Designing a nanobody against glutaredoxin-2

The target is mitochondrial glutaredoxin-2, a small thiol-disulfide oxidoreductase of the thioredoxin fold.

Target sequence: MASAARQLVKELITKNKVMVFSKSYCPFCMQAKSVLRQAGVQDMGVMELEQRSDGNTIQSIVKEMTGNSTVPSVFIDHKFVGGSSDVQDKFDSGELSRLLQQLGIVKQDA

The site of interest spans helices, strands and connecting loops, and mixes nonpolar side chains with charged ones. The binder is a 115-residue nanobody, numbered sequentially rather than by an antibody scheme.

Starting sequence: QVQLQESGGGLVQAGGSLRLSCAVSGITKKFAVMYWYRQAPGKQRELVAIIFMDVSTAYADSAKGRFTISRDNTKNTVYLQMDNLKPEDTAVYYCNANHPTGDYWGQGTQVTVSS

In silico complex, binder last:
Amino acid sequence: MASAARQLVKELITKNKVMVFSKSYCPFCMQAKSVLRQAGVQDMGVMELEQRSDGNTIQSIVKEMTGNSTVPSVFIDHKFVGGSSDVQDKFDSGELSRLLQQLGIVKQDA
Amino acid sequence: QVQLQESGGGLVQAGGSLRLSCAVSGITKKFAVMYWYRQAPGKQRELVAIIFMDVSTAYADSAKGRFTISRDNTKNTVYLQMDNLKPEDTAVYYCNANHPTGDYWGQGTQVTVSS
């Protein structure tokens, strides 16, 4: 159960080029997802923690893995990037678009 | 201030083994998510392995069963044990630290696997 949830978290992070652990009602989570889509991300992994019976366990595992106790927790190219403010900062500076293009994630119609 | 220094690369015959090291300095907390990436000529940089702050690990499909990431917090060092090496493992290997203070990369170490 905790071991299975930990395995799921690791698989999501390694199998998705962009992965967001989210709560669907959270404005910061909405903002982070919106910024990523605006930057051109089409194939975004998202887990809405409040919609899962193991959501609190998963959030705790992400905290143990990264030190981030809040949502969203955003991973780009399998690396922990941070939360909403971190994603926004990268977008505002142009770094996010540059990173996504460099990694081949940017959709052609962005 | 924060520095990552890879070592342990080199030339090895196919089927052989190497152990890469990444010495980390300048981080005031030992808690960071640590990564190994590799980049072959003309290819995109790709994930090899992750070690999280709780010391759990994850691997790219290409590394599973052959590579092992570990860390020694007393030496502030991350390792990548690479076994059963193949020519397609030839690349520059980079360590990366994702820390609340920033995202830090080493200079890379060359691994060349001859047939």
């Amino acid at each position: 159960m905790a071991s299975a949830a930990r395995q799921l978290v690791k698989e999501l992070i390694t199998k998705n080029k962009v992965m967001v652990f989210s709560k669907s009602y959270c404005p910061f989570c909405m903002q982070a997802k919106s910024v990523l889509r605006q930057a051109g991300v089409q194939d975004m992994g998202v887990m809405e923690l409040e919609q899962r019976s193991d959501g609190n366990t998963i959030q705790s595992i992400v905290k143990e893995m990264t030190g981030n106790s809040t949502v969203p927790s955003v991973f780009i190219d399998h690396k922990f990037v941070g939360g909403s403010s971190d994603v926004q900062d990268k977008f505002d500076s142009g770094e996010l678009s540059r990173l996504l293009q460099q990694l081949g994630i940017v959709k052609q119609d962005a | 201030q924060v520095q990552l220094q890879e070592s342990g690369g080199g030339l090895v015959q196919a089927g052989g083994s190497l152990r890469l090291s990444c010495a980390v300095s300048g981080i005031t907390k030992k808690f960071a998510v640590m990564y190994w990436y590799r980049q072959a000529p003309g290819k995109q940089r790709e994930l090899v392995a992750i070690i999280f702050m709780d010391v759990s690990t994850a691997y790219a499909d290409s590394a599973k069963g052959r590579f092992t990431i570990s860390r020694d917090n007393t030496k502030n060092t991350v390792y990548l044990q690479m076994d059963n090496l193949k020519p397609e493992d030839t690349a520059v290997y980079y360590c990366n630290a994702n820390h609340p203070t920033g995202d830090y990369w080493g200079q890379g170490t060359q691994v060349t696997v001859s047939s």

All structures and outcomes here are computed, and none has been checked by experiment. Each step mutates the nanobody and compares it with the parent sequence, the best design so far. The starting design has no reliably modelled binding position, so its residues have no contacts to assign.

Step 1 is V33T, which replaces a CDR1 methyl group with a hydroxyl. The mutation is predicted to be roughly neutral. The nanobody's placement remains uncertain, and the parent is kept.

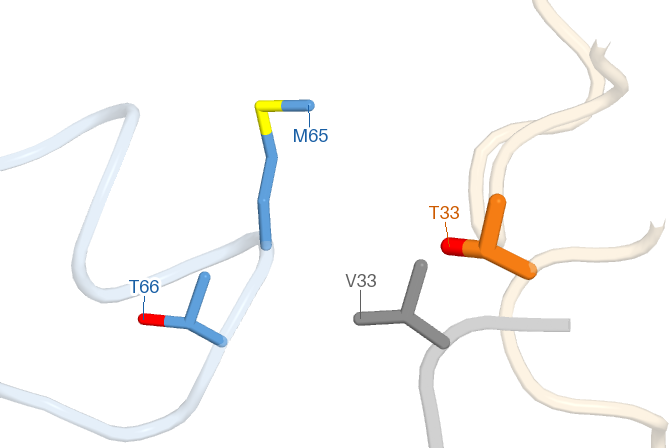
V33T near target Met65 and Thr66, with the old side chain in gray, the new one in orange and target residues in blue. In every panel, a dashed line is a polar contact in that particular model; the description keeps to bonds found in a majority of the models.

Step 2, F52L, exchanges an aromatic ring in CDR2 for a smaller aliphatic group. This is predicted to be deleterious. No dependable complex emerges, so contacts cannot supply a reason.

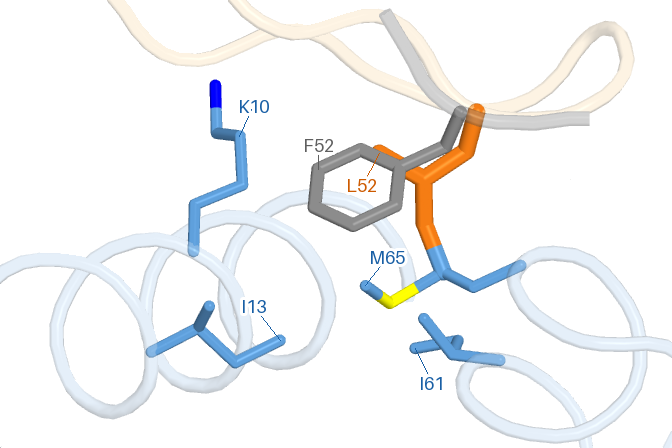
F52L with target Lys10, Ile13, Ile61 and Met65.

Step 3, F52Q+T57E+D103S, makes position 52 polar, adds a negative charge to CDR2 and removes one from CDR3. The predicted effect is deleterious. Docking is still unresolved, and the three contributions cannot be separated.

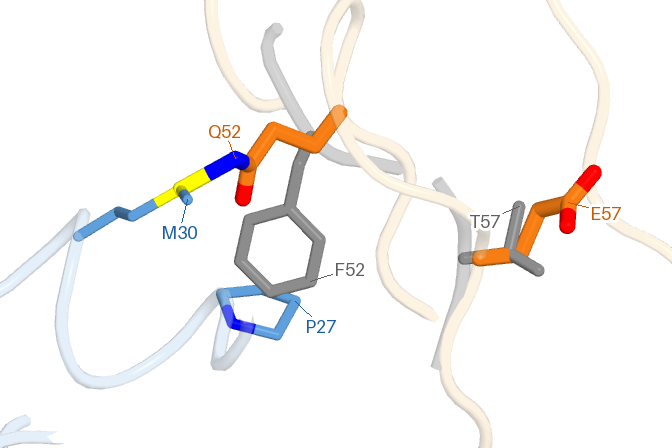
F52Q and T57E near target Pro27 and Met30, with the old binder superimposed on the new pose.

In step 4, F52G removes the side chain altogether and frees the backbone. It is predicted to be deleterious, again without a settled interface. Lost nonpolar surface or a looser loop could be responsible.

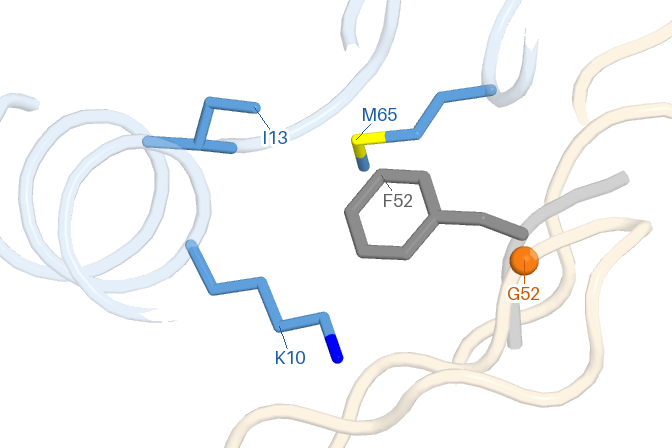
F52G with target Lys10, Ile13 and Met65.

Step 5, V33I+Y35K+F52L, enlarges one CDR1 residue, gives another a positive charge and repeats the leucine substitution. The combination is predicted to be deleterious and yields no trustworthy placement. F52L is unfavorable alone, so little can be concluded about its companions.

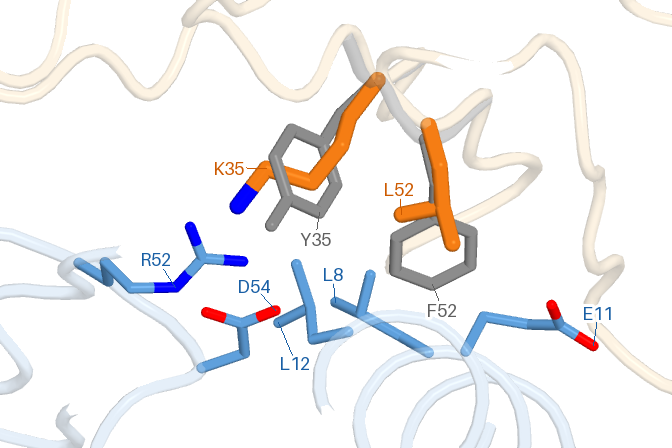
F52L and Y35K near target Leu8, Glu11, Leu12, Arg52 and Asp54, with the old binder superimposed on the new pose.

Step 6 installs larger aromatic side chains through V33H+I50Y+F52W. The prediction is deleterious. The added bulk does not establish a binding position.

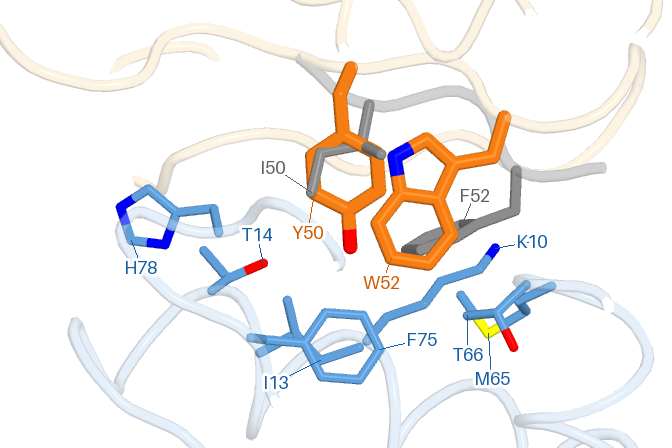
F52W and I50Y with target Lys10, Ile13, Thr14, Met65, Thr66, Phe75 and His78.

Step 7, D54R, reverses a charge in CDR2. The reversal is predicted to be deleterious, although the complex is too uncertain to show why.

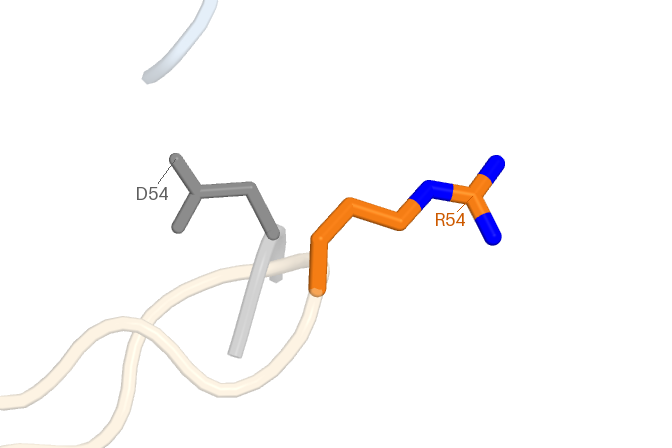
D54R with the old binder superimposed on the new pose and no target residue near enough to draw.

In step 8, F52D puts a short carboxylate in place of the ring. This is predicted to be deleterious and leaves docking undefined. Leucine, glycine and aspartate all fall short here, suggesting that the phenyl group is useful.

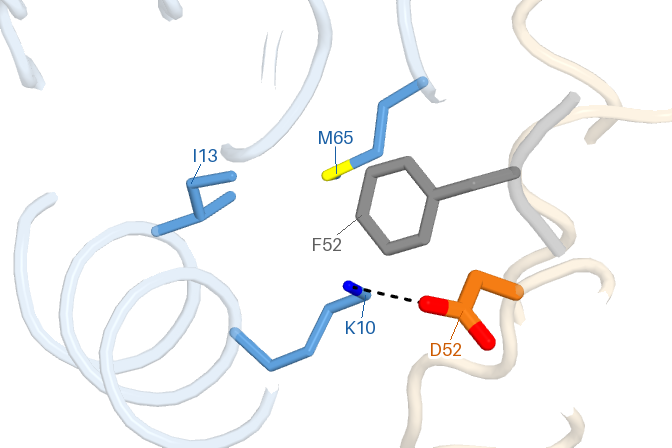
F52D with target Lys10, Ile13 and Met65.

Step 9 tests V33I alone, lengthening a valine with no assigned contacts by one carbon. The mutation is predicted to be strongly beneficial, and the variant becomes the parent sequence. A well-defined complex appears, with nanobody Ile33 resting against target Thr66 and Phe80. Isoleucine probably fills nonpolar space that valine and threonine are too short to reach. Its companions in step 5 evidently masked this benefit.

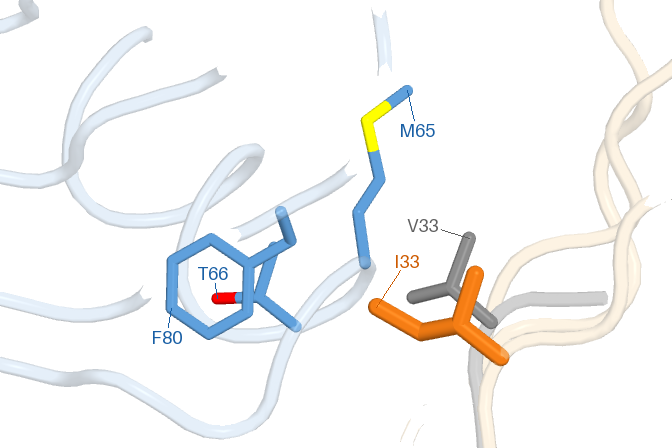
V33I with target Met65, Thr66 and Phe80.

Step 10 is T28A+F52W+M53I. In the parent, Thr28 has no lasting contact, while Phe52 lies against target Ile13 and Met65. Nanobody Met53 covers target Met65, Thr66 and Gly67, and forms a main-chain hydrogen bond with Met65. The set is predicted to be deleterious. Trp52 retains the old partners, but Ile53 loses Gly67, perhaps because it is shorter than methionine. Elsewhere, nanobody Asn96 gains a hydrogen bond to target Lys79, while Tyr37 loses one to the target's Asp77 backbone and Ala58 leaves target Lys10. No single mutation can be blamed.

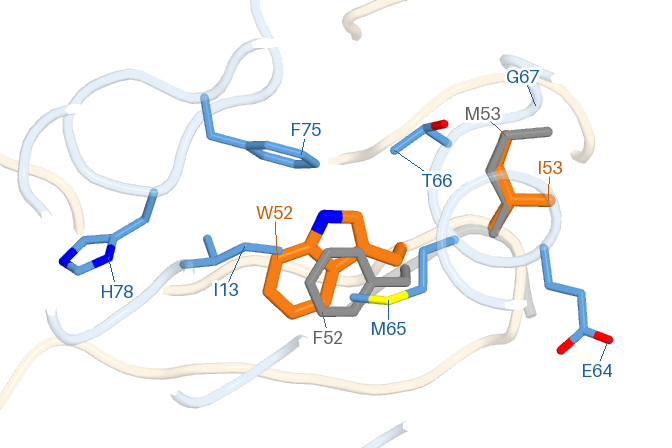
M53I and F52W with target Ile13, Glu64, Met65, Thr66, Gly67, Phe75 and His78.

Step 11, N96K, alters a CDR3 residue that only grazes target Lys79. It is predicted to be strongly deleterious. The defined complex disappears, plausibly because a long, positive side chain now faces another lysine.

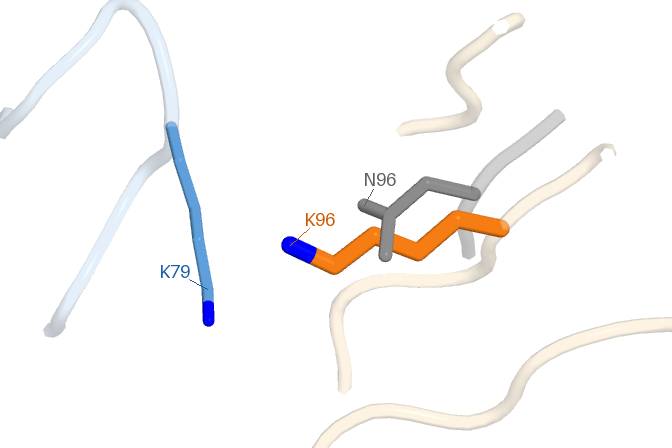
N96K with target Lys79.

Step 12 makes S56K in CDR2, where serine lightly brushes target Arg6, Lys10 and Met65. A strongly deleterious effect is predicted. The new lysine stays near Arg6 and Lys10 but leaves Met65, as does nanobody Asp54. Added bulk and positive charge probably suit this basic patch poorly.

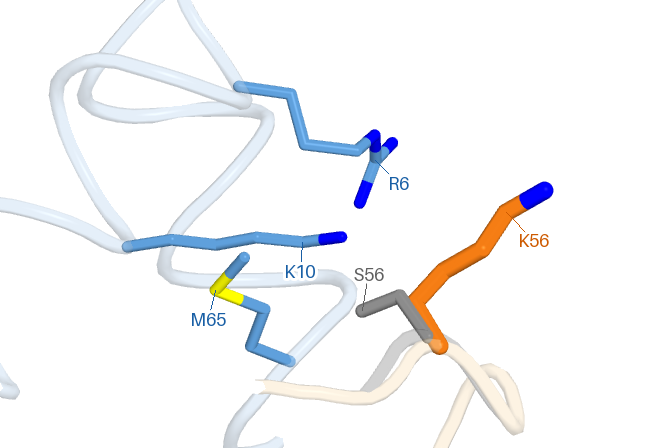
S56K with target Arg6, Lys10 and Met65.

Step 13 is I50Q+F52M+T57E. Nanobody Ile50 skims target Ile13, Thr14 and His78, Phe52 contacts target Ile13 and Met65, and the Thr57 backbone hydrogen-bonds to target Lys10. Together the mutations are predicted to be strongly deleterious. The nanobody can no longer be placed reliably, possibly because CDR2 has given up nonpolar packing.

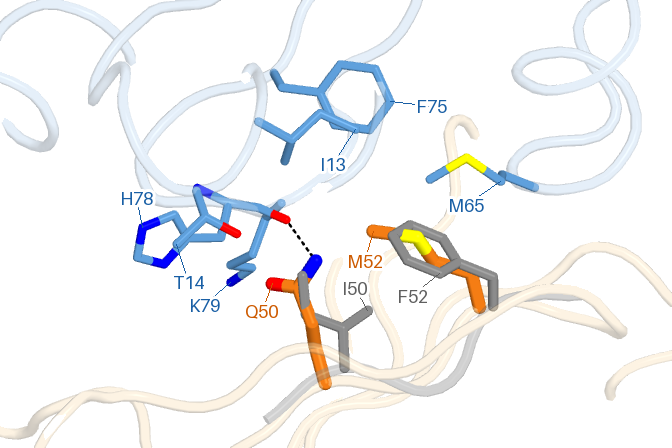
F52M and I50Q with target Ile13, Thr14, Met65, Phe75, His78 and Lys79.

Step 14 isolates F52W, enlarging the ring that meets target Ile13 and Met65. It is predicted to be deleterious. Tryptophan keeps Met65 but trades Ile13 for Lys10. Nanobody Ile33 loses target Thr66, Tyr35 shifts its hydrogen bond from the target's Phe80 backbone to that of His78, and Tyr37 releases target Asp77. Nanobody Ile50 and Asn96 gain contacts with target His78 and Lys79 without making up the difference. The larger ring seems to displace its neighbors, so phenylalanine's size may matter as much as its aromaticity.

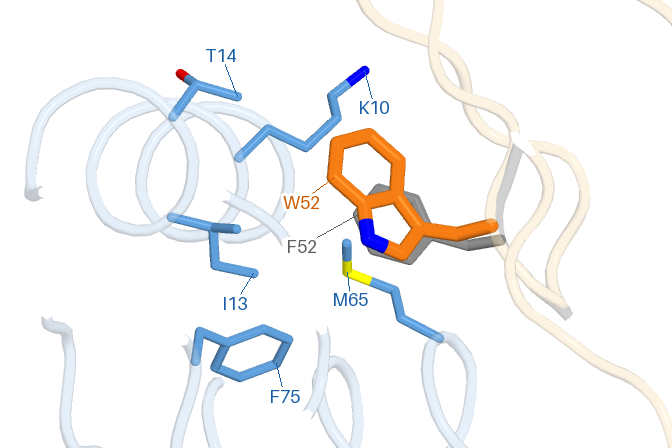
F52W with target Lys10, Ile13, Thr14, Met65 and Phe75.

Step 15, S56P, replaces the serine bordering target Arg6, Lys10 and Met65. Proline is predicted to be strongly deleterious, and the binding position becomes uncertain. Since proline is uncharged, the shape of this CDR2 turn probably matters too.

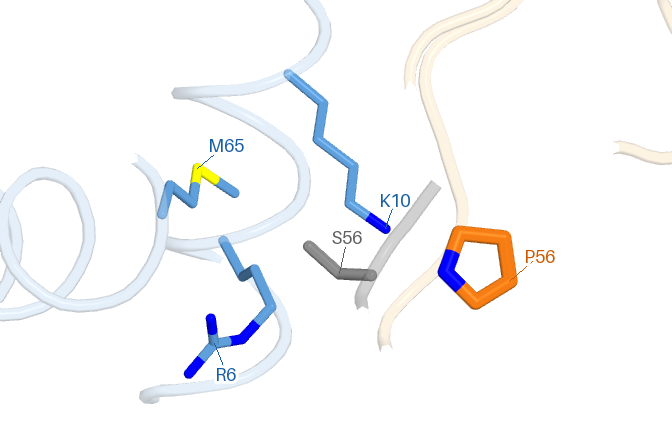
S56P with target Arg6, Lys10 and Met65, the variant superimposed on the earlier pose.

Step 16 is M53I+S56T+G102R. Nanobody Met53 lies along target Met65 to Gly67, Ser56 has its light contacts, and Gly102 has no persistent partner. The prediction is strongly deleterious, with no dependable complex. Branched side chains may strain CDR2, but the CDR3 arginine could also be responsible.

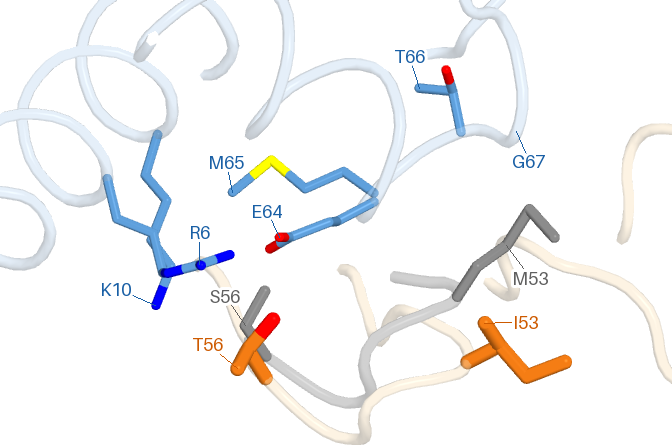
M53I and S56T with target Arg6, Lys10 and Glu64 to Gly67, the variant superimposed on the earlier pose.

Step 17 is K29V+A58L+T101G. Nanobody Ala58 touches target Lys10, whereas Lys29 and Thr101 make no regular contact. The combination is predicted to be beneficial and becomes the parent sequence. Leu58 also rests on Lys10, while Val29 and Gly101 remain without partners. Nanobody Asn96 gains a hydrogen bond to target Lys79, and nanobody Lys64 moves away from the like charge of target Lys15. The nanobody's Tyr37 and Phe52 lose their contacts with target Asp77 and Ile13, respectively. This step alone cannot apportion the credit.

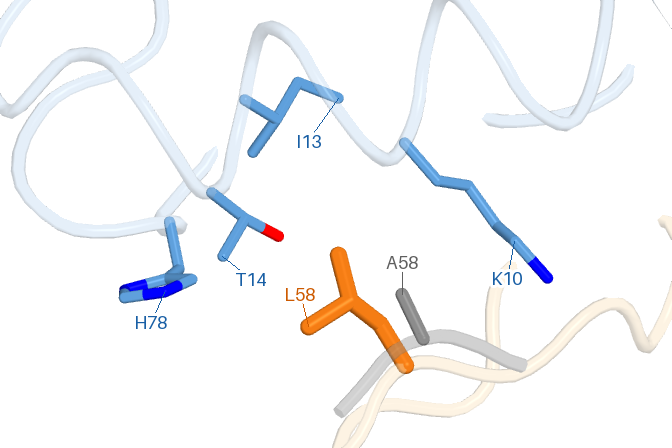
A58L with target Lys10, Ile13, Thr14 and His78.

Step 18, L58A, trims the leucine lying on target Lys10 while retaining Val29 and Gly101. The reversion is predicted to be strongly deleterious. Alanine still touches Lys10, and nanobody Tyr35 and Tyr37 gain hydrogen bonds to the target backbone, but the bond from Asn96 to target Lys79 is lost. Leucine therefore matters in this background, probably by covering more of Lys10's hydrocarbon stem and adjusting how the nanobody sits.

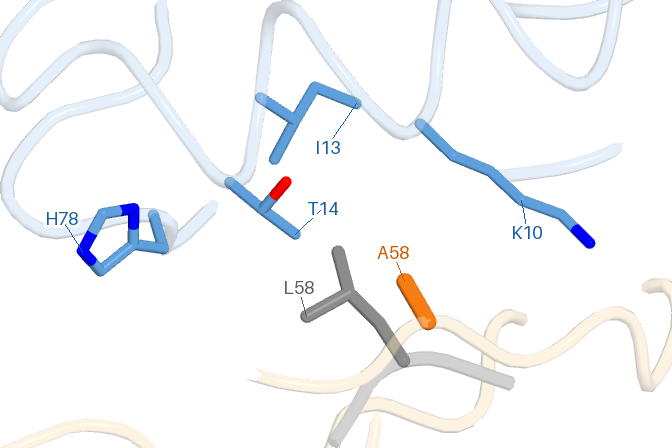
L58A with target Lys10, Ile13, Thr14 and His78.

Step 19 is I33Q+S56I+N98Y. Nanobody Ile33 contacts target Thr66 and Phe80, Ser56 grazes target Arg6 and Met65, and Asn98 hydrogen-bonds to the target's Phe80 backbone. The set is predicted to be strongly deleterious. Gln33 loses Thr66 but bonds to the Phe80 backbone, which Tyr98 and nanobody Tyr35 no longer do. Ile56 presses against target Arg6, Lys10 and Met65, and Tyr98 against target Lys79, Phe80 and Val81. The broader contact apparently cannot replace the earlier packing and hydrogen bonds, though no mutation is isolated.

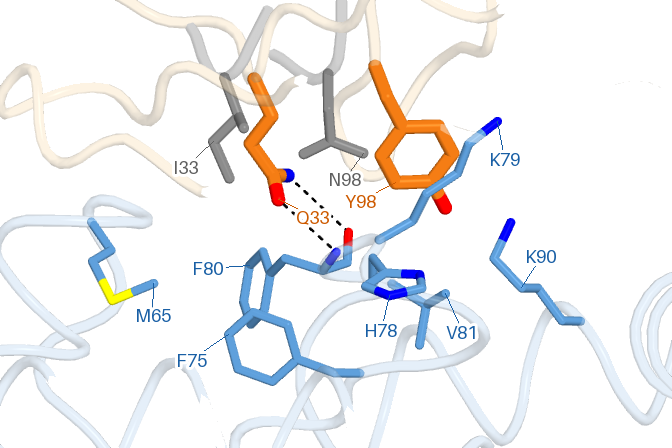
I33Q and N98Y with target Met65, Phe75, His78, Lys79, Phe80, Val81 and Lys90.

The best design is that of step 17, which carries K29V+V33I+A58L+T101G. It has a confidently modelled interface and is predicted to be far better than the start.

Final sequence: QVQLQESGGGLVQAGGSLRLSCAVSGITVKFAIMYWYRQAPGKQRELVAIIFMDVSTLYADSAKGRFTISRDNTKNTVYLQMDNLKPEDTAVYYCNANHPGGDYWGQGTQVTVSS

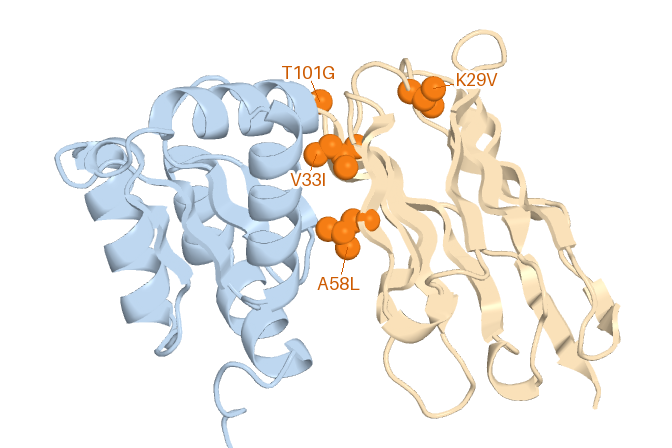
The final complex, with the target in pale blue, the nanobody in pale orange and the changed side chains as orange spheres.

For this target, the predictions favor nonpolar side chains of well-matched size: isoleucine at nanobody position 33 against target Thr66 and Phe80, phenylalanine at 52 against target Met65, and leucine at 58 against target Lys10. Nanobody Met53 extends this packing across target Met65 to Gly67, and Leu47 and Ile50 cover target His78.

Polar contacts surround the packing in the model. Nanobody Tyr35 and Asn98 hydrogen-bond to the target's Phe80 backbone, Asn96 and Asp103 pair with target Lys79, and Asp54 forms a salt bridge with target Arg6 despite lying near the target's acidic Glu64. The main chain of nanobody residues 53, 54 and 57 bonds to target Met65, Glu64 and Lys10, respectively, and framework Gln44 reaches the backbone of target Gln102. Most of these contacts are not tested individually.

The predictions also favor keeping serine at nanobody position 56. They argue against lysine at 56 or 96, where it faces basic target residues, against proline at 56, and against shrinking or enlarging Phe52.